Tuning a minibinder against a PPC domain protein

The surface this binder covers is a patch of beta strands and loops on a PPC domain-containing protein from Bacillota. It offers exposed backbone flanked by acidic side chains, with aromatic and basic residues nearby.

Target sequence: MNVREHTKEANIKRVIVGRIPRGEDLLTGIREICEEYGIKNGYITGLLGSLDTGRFIYAIPNEEGKIGFVYSDSVDVEGPLELLAGQGLIGTEDNGNLSIHLHMLVSDKYMRVFGGHFVDGGNRVAATAEIVIHEIENAEYKREFDNQTGFKLFKIK

The starting binder, a helical design of 70 residues: LRELLRALSKDSSPEARRAVQKAFERESLVAQRKSFAKAARNSHTSPVSARHWAEMAELTHREIVELDAQ

In silico complex, binder last:
């Protein structure tokens, strides 16, 4: 791997700690926090709580995928769910809109665990979602199409 | 609506509170069965994965039947 082609040194600018309250959509809440503080680049280092619903996609082995897999259609899971872990990256698309890449693990009343790439509009907070965001400076996450994989990925600028 | 009904049920009999909770649980199970059945028909899923999601939908269906029998 050419490390310098794919990495850049950055600094933590600010730490935002907070919560997203009951009834809010999780990804909308994260976006609103970023907009309030003017965060364009960062990462989510803490995320836990509970959800009334969850919505995710996951990787499926498939010969039609450029690298041997595709993503599923969305899967909805009914709560109450424990939000066991979440992590993600915050960057922008070409049009300047925030882009949030969020992976989470949740568990249900049967102690089943679901996880994947959680998508907009389907993740409603039950009691709370507690969050820690690190804003970075001197590097940027830009969501761009990647020819090698056939997916939109965060490129480091 | 769910939060309103739950709030109103707090001043009701234990039987009324159980009935409201059962109705909410049933609604959630019906939605879950539908979602798992949809996942089984996902356009890209393998036969093994489709069978997995179908089995989860069937388990959810049996839970509805058991709930209705209470």
């Amino acid at each position: 791997m050419n490390v310098r082609e794919h990495t850049k040194e950055a600094n933590i600018k600010r730490v935002i700690v907070g919560r997203i309250p009951r009834g809010e959509d999780l990804l909308t809440g994260i976006r609103e926090i970023c907009e309030e503080y003017g965060i364009k680049n960062g990462y989510i280092t803490g995320l836990l709580g509970s959800l009334d619903t969850g919505r995710f996609i996951y990787a499926i082995p498939n010969e039609e995928g450029k690298i041997g897999f595709v993503y599923s259609d969305s899967v909805d899971v009914e709560g109450p769910l424990e939000l066991l872990a979440g992590q993600g990256l915050i960057g922008t698309e070409d049009n300047g809109n925030l882009s949030i890449h969020l992976h989470m693990l949740v568990s249900d009343k049967y102690m089943r665990v679901f996880g994947g790439h959680f998508v907009d509009g389907g993740n409603r907070v039950a009691a709370t979602a507690e969050i820690v965001i690190h804003e970075i400076e001197n590097a940027e996450y830009k969501r761009e199409f990647d020819n090698q994989t056939g997916f939109k990925l965060f490129k480091i600028k | 609506l769910r939060e309103l009904l739950r709030a109103l049920s707090k001043d009701s009999s234990p039987e009324a509170r159980r009935a409201v909770q059962k109705a909410f649980e049933r609604e959630s199970l019906v939605a879950q069965r539908k979602s798992f059945a949809k996942a089984a028909r996902n356009s890209h899923t393998s036969p093994v994965s489709a069978r997995h999601w179908a089995e989860m939908a069937e388990l959810t269906h049996r839970e509805i039947v058991e709930l209705d029998a209470q």

From the binder's second helix, Gln32 hydrogen-bonds to the backbone of target Asp76 and Glu78, Ser35 bonds to the backbone of Asp76, and Phe36 rests against target Arg112 and Phe114. From its third helix, Trp53 meets target Tyr58, Val75 and Phe114, Met56 meets Arg112 and Phe114, and Glu63 meets Tyr110.

Each round mutates the template, meaning the best design so far. All structures here are modelled, and their binding effects are computed rather than measured.

Round 1. How does the Ser28Arg, Glu63Trp variant stack up against the template? Result: far behind in predicted binding. Binder Ser28 only grazes target Glu78 and Gly79, while binder Glu63 hydrogen-bonds to target Tyr110. Both replacements are much bulkier and may not fit, but the variant cannot be placed reliably on the target, so its contacts are unknown.

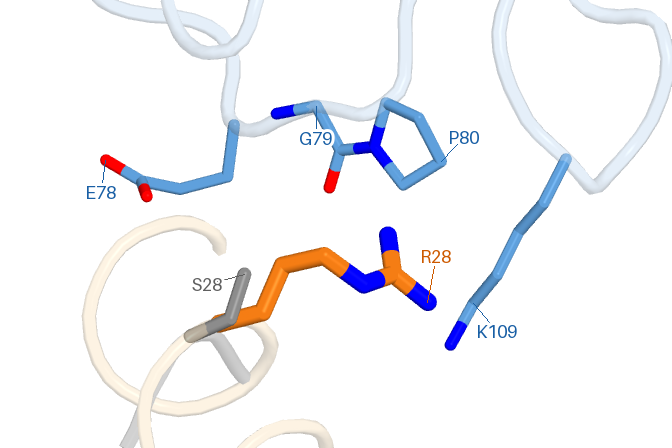
Ser28Arg overlaid on the template's pose near target Glu78, Gly79 and Lys109, with the old side chain gray, the new one orange and target residues blue. Here and below, any dashes link polar atoms that lie close in one sampled model; the text counts only contacts that most of the models share.

Round 2. Is binding worse or better with Gln32His and Met56Phe? Result: predicted to be far worse. No dependable bound arrangement emerges. Histidine may fail to reproduce the glutamine's hydrogen bonds to the target backbone, and a rigid phenyl ring may fit against target Arg112 and Phe114 less easily than flexible methionine.

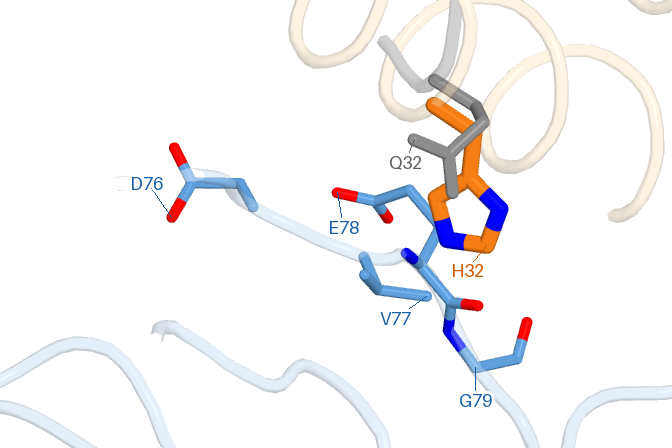
Gln32His overlaid on the template's pose, beside target Asp76, Val77 and Glu78.

Round 3. How does binding shift, if at all, with Ala31Arg and Thr45Ser? Result: it shifts upward in the prediction, and this variant becomes the template. Binder Ala31 simply touches target Glu78. Arginine keeps that contact and adds a salt bridge, and binder Ser28 gains a hydrogen bond to the same glutamate. In the binder's loop, position 45 loses its faint contact with target Tyr58 and Ile60. The new charge pair is a plausible explanation, though the two mutations are not tested separately.

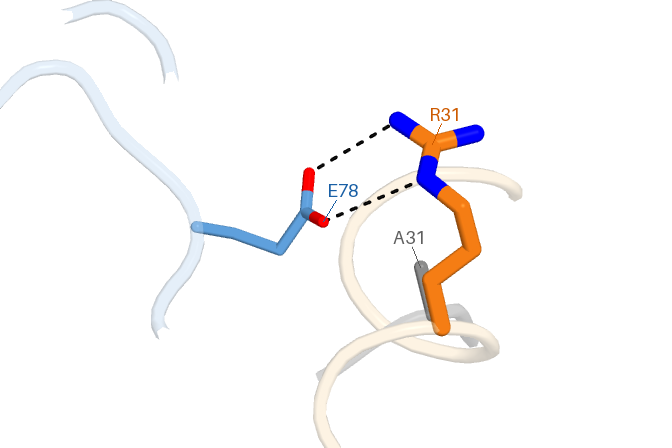
Ala31Arg beside target Glu78.

Round 4. What is the verdict on Phe36Leu with Glu63Arg? Result: strongly detrimental to predicted binding. In the template, Phe36 lies against target Phe114 and Glu63 against target Tyr110. The variant has no trustworthy placement, perhaps because it removes an aromatic ring at one contact and reverses the charge at the other.

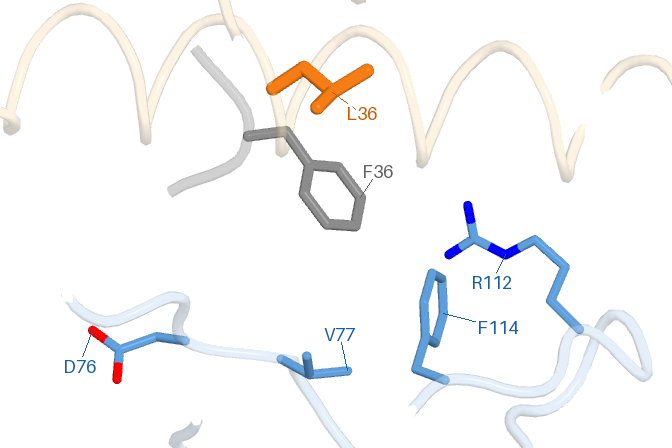
Phe36Leu with target Asp76, Val77, Arg112 and Phe114.

Round 5. Where does the Ser35Asp, Phe36Arg variant stand against the template? Result: far behind, by prediction. Its position on the target is uncertain, but the template suggests two problems. Aspartate cannot donate a hydrogen bond to the backbone of target Asp76 as serine can, and it brings a like charge. Arginine replaces the ring that meets target Phe114 with a positive charge near target Arg112.

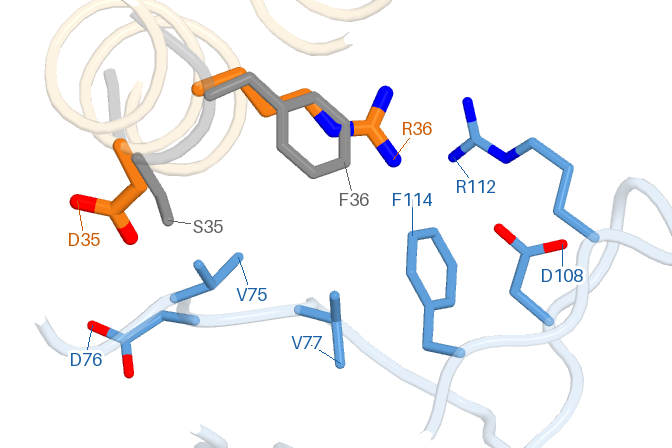
Phe36Arg and Ser35Asp overlaid on the template's pose, near target Asp76, Arg112 and Phe114.

Round 6. Do Ser28His and Gln32Asn make binding worse or better? Result: far worse, as modelled. Binder His28 touches target Glu78 without the serine's hydrogen bond. Asn32, one carbon shorter than glutamine, still bonds to the backbone of Glu78 but loses target Asp76 and Val77. Binder Ser35, Phe36 and Asn42 also lose packing, while new contacts form with target Lys109 and Tyr110, suggesting that the binder settles differently.

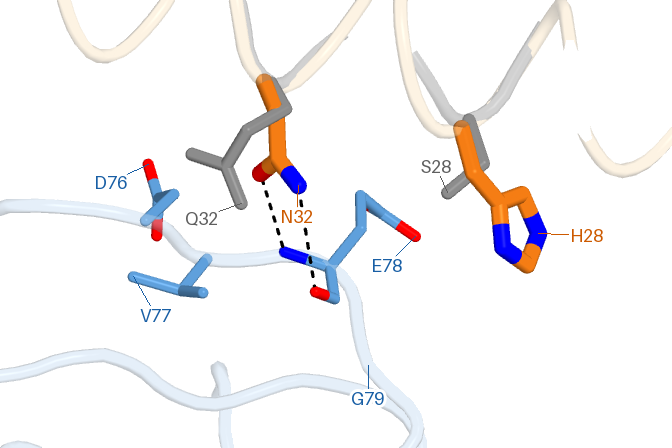
Gln32Asn and Ser28His along target Asp76 to Gly79.

Round 7. Which way, if any, does binding move with Glu25Gln and Asn42Gln? Result: downward in the prediction. Neutralizing binder Glu25 removes its salt bridge to target Lys109. Gln42 adds a hydrogen bond to target Asp73, but binder His44 lets go of target Asn62 and Val70. New links from binder Ser43 to target Tyr58 and from binder Glu63 to Lys109 apparently do not make up the difference.

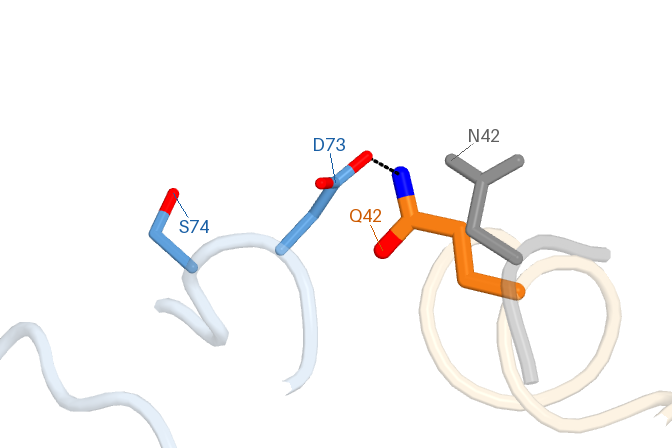
Asn42Gln beside target Asp73 and Ser74.

Round 8. The verdict on Arg31Met with Ser35Pro? Result: predicted to be highly detrimental. The variant finds no convincing fit. Methionine cannot form the salt bridge to target Glu78. Proline lacks the hydroxyl that serine offers to target Asp76, and may also distort the binder's second helix.

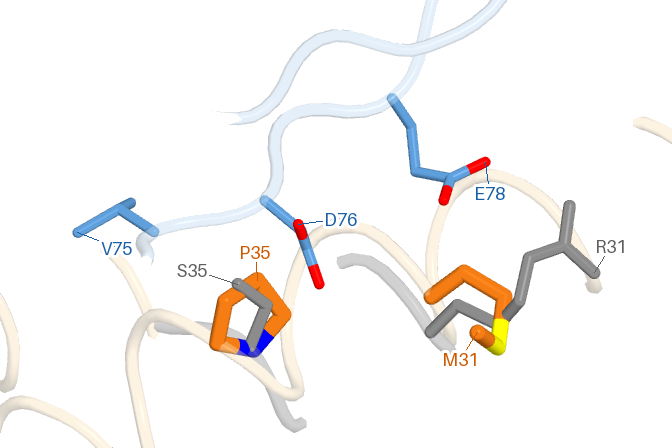
Arg31Met and Ser35Pro overlaid on the template's pose, with target Val75, Asp76 and Glu78.

Round 9. How does Gln32His plus Phe36Leu compare with the template? Result: far behind in computed binding. The mutations alter the residues that meet the target backbone and target Phe114, and the bound arrangement is unresolved. Each has now fared badly with two different partners, which casts suspicion on both without isolating either.

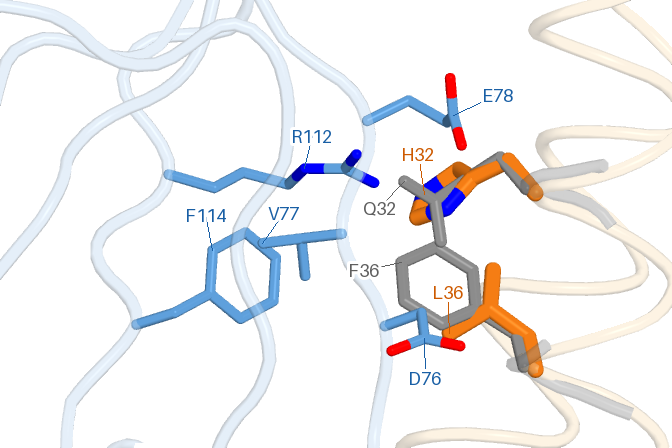
Gln32His and Phe36Leu overlaid on the template's pose, near target Asp76, Glu78 and Phe114.

Round 10. Is binding worse or better with Arg31Gln and Met56Ser? Result: expected to be far worse. Binder Gln31 still lies against target Glu78 but forms no salt bridge. Ser56 only brushes target Arg112, where methionine covers both Arg112 and Phe114. Binder Phe36 picks up contact with Arg112, seemingly too little to replace a charge pair and a hydrophobic contact.

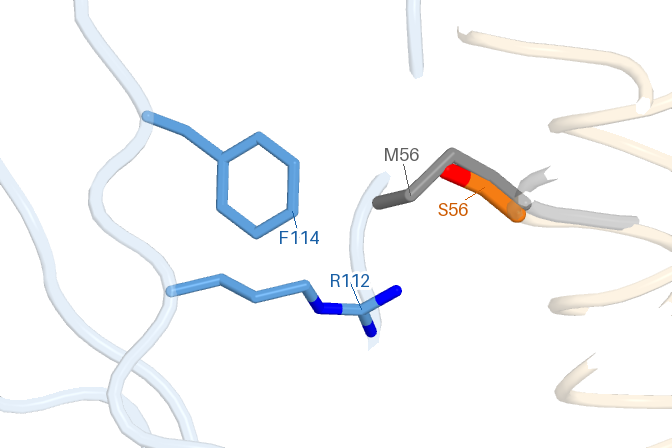
Met56Ser opposite target Arg112 and Phe114.

Round 11. Does binding shift with Ser28Ala and Arg31Ser? Result: predicted binding drops sharply. Both binder positions face target Glu78. Alanine loses the hydrogen bond from position 28, and Ser31 offers a hydrogen bond in place of the salt bridge, probably a poor trade. Farther away, binder His44 loses contact with target Val70.

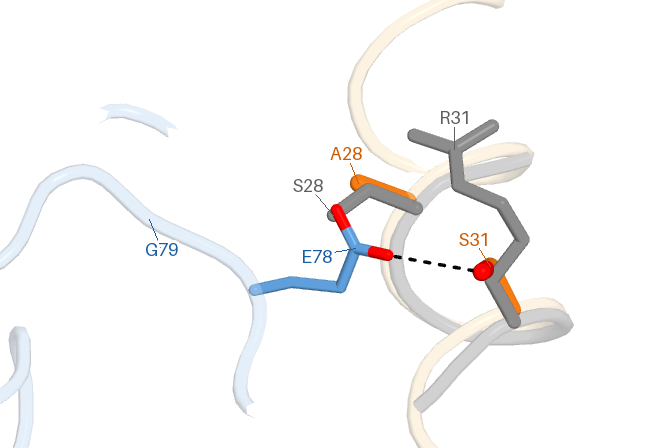
Arg31Ser and Ser28Ala beside target Glu78 and Gly79.

Round 12. What is the verdict on His44Lys with Ser45Gly? Result: beneficial to predicted binding, and both mutations join the template. Like histidine, binder Lys44 lies against target Ile60 and Val70 and makes a backbone hydrogen bond to target Asn62. It also reaches target Ser72 and forms a salt bridge with Asp73, which binder Asn42 largely releases. Lysine seems well suited, with a hydrocarbon stem for the nonpolar residues and a charged tip for the acid. Position 45 has no lasting contact before or after, though glycine could help the loop bend.

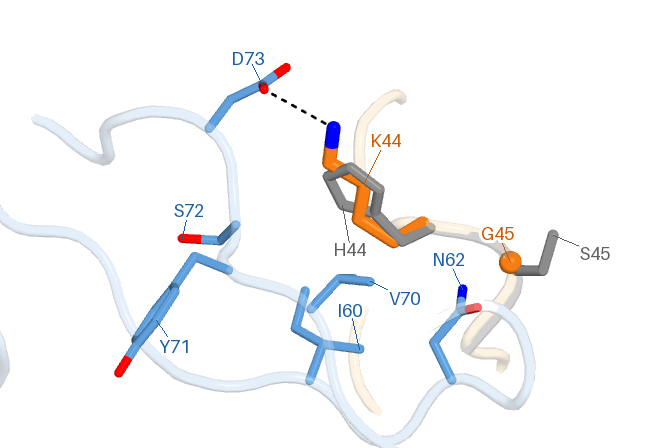
His44Lys and Ser45Gly with target Ile60, Asn62, Val70, Ser72 and Asp73.

Round 13. How does Asn42Glu plus Glu63Leu measure up to the template? Result: far behind, according to the prediction. There is no reliable complex to inspect. Binder position 42 sits just within reach of target Asp73, so a glutamate there may be repelled, and leucine cannot keep the hydrogen bond from binder Glu63 to target Tyr110.

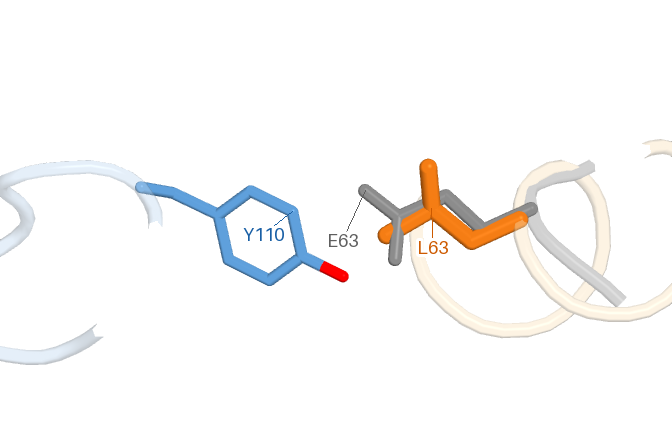
Glu63Leu overlaid on the template's pose, beside target Tyr110.

Round 14. Is binding better or worse with Ser28Gly and Arg31Ser? Result: worse, as computed. Target Glu78 again loses its hydrogen bond from binder position 28 and trades its salt bridge for a hydrogen bond from Ser31. Binder Glu3 gains a salt bridge to target Arg22, which might soften the loss, although the changed template complicates comparison with round 11.

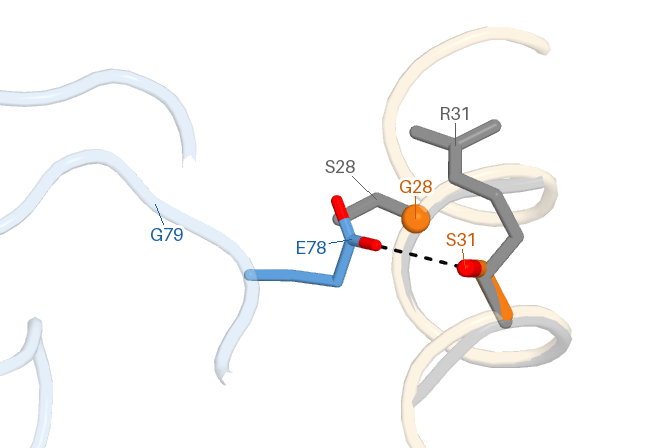
Arg31Ser and Ser28Gly beside target Glu78 and Gly79.

Round 15. How, if at all, do Arg31Thr and Met56Arg shift binding? Result: steeply downward in the prediction. The variant cannot be positioned with any certainty. Threonine gives up the charge that pairs with target Glu78, while Arg56 would put a positive charge against target Arg112, where methionine provides a neutral surface.

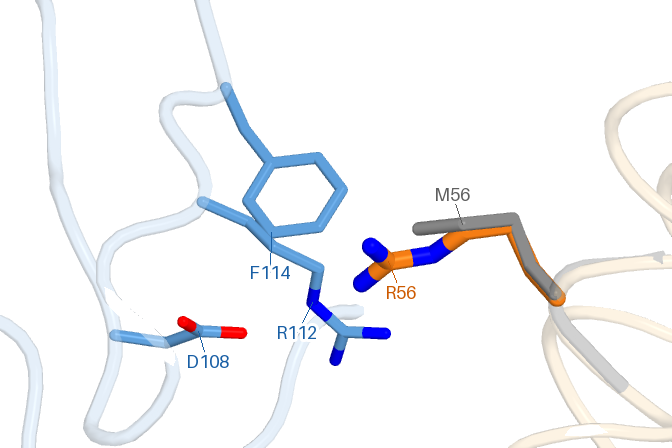
Met56Arg overlaid on the template's pose, with target Asp108, Arg112 and Phe114.

Round 16. The verdict on Ser12Pro with Arg31Asp? Result: detrimental to modelled binding. Binder position 12 lies in a loop and makes no sustained target contact in either form. Asp31 still touches target Glu78, but now sets one negative charge beside another, a likely penalty. The contacts do not explain why this pair costs less than some with a neutral residue at 31.

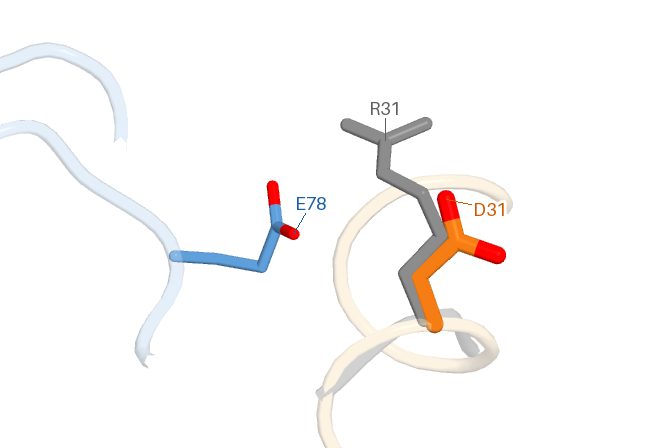
Arg31Asp beside target Glu78.

Round 17. How does the Arg31Tyr, Ala39Gly variant stack up? Result: far behind the template in predicted binding. Binder Tyr31 leans on target Tyr110 instead of Glu78, so the salt bridge is gone. Gly39 loses alanine's light touch on target Val75 and may loosen the second helix, since glycine favors helices much less than alanine does.

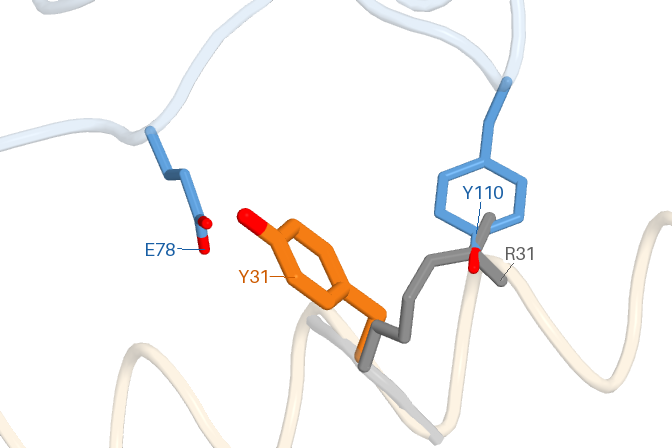
Arg31Tyr with target Glu78 and Tyr110, the template overlaid on the variant's pose.

Round 18. Do Arg31Gly and Glu63Gln leave binding worse or better? Result: predicted to be far worse. No well-defined complex appears. Glycine removes the side chain that pairs with target Glu78 and may weaken the helix. Glutamine could in principle still hydrogen-bond to target Tyr110, so its share of the loss is unclear.

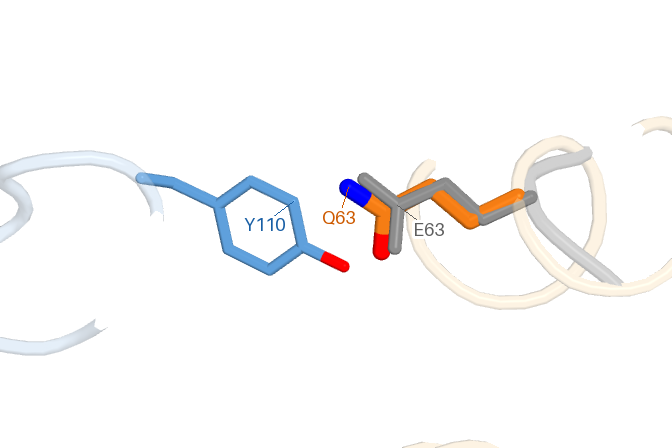
Glu63Gln overlaid on the template's pose, beside target Tyr110.

Round 19. Does binding move with Lys10Glu and Ser35Thr? Result: it falls a long way in the prediction. Position 10, in the binder's first helix, has no regular target contact either way, and Thr35 keeps the serine's packing and hydrogen bond to the backbone of target Asp76. The contacts do not account for this drop.

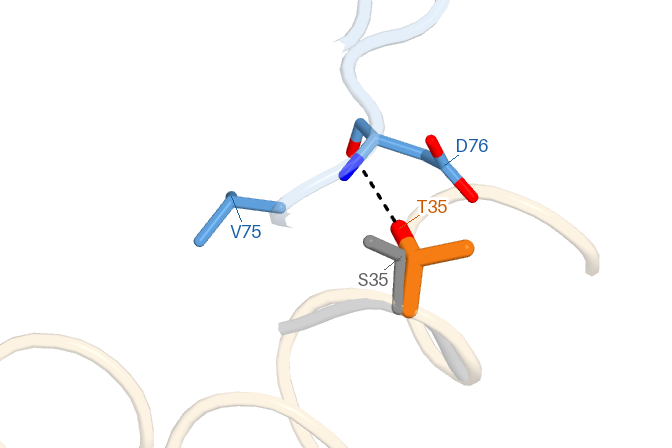
Ser35Thr beside target Val75 and Asp76.

The best design is the one from round 12. It differs from the start by Ala31Arg, His44Lys and Thr45Gly, its predicted binding is far better, and its interface is modelled with confidence.

Final sequence: LRELLRALSKDSSPEARRAVQKAFERESLVRQRKSFAKAARNSKGSPVSARHWAEMAELTHREIVELDAQ

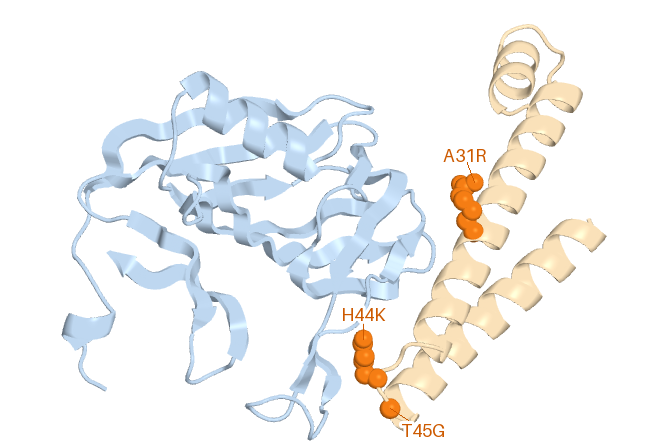
The final complex, with the target pale blue, the binder pale orange and the side chains that differ from the start as orange spheres.

So what does this target want? The predictions favor long, positive side chains facing its acids: binder Arg31 at target Glu78, supported by a hydrogen bond from Ser28, and binder Lys44 stretching past target Ile60 and Val70 to Asp73, with glycine next in the loop. Every variant that replaces Arg31 falls behind, though all mutations come in pairs, so individual contributions remain inferences.

Along the target's exposed backbone, the predictions favor glutamine at binder position 32 and serine at 35. Over target Phe114, they favor the nonpolar surfaces of binder Phe36 and Met56. Binder Glu25 and Glu63 supply partners for target Lys109 and Tyr110. Binder Trp53 and Ser49 both hydrogen-bond to target Tyr58, but neither is varied, so their importance is untested.

The same predictions argue against acids facing target Asp73, Asp76 or Glu78, arginines beside target Arg112, and proline or glycine in the binder's second helix. Even conservative swaps at binder positions 32, 35 and 63 deserve caution, since each appears in a variant with a large predicted loss.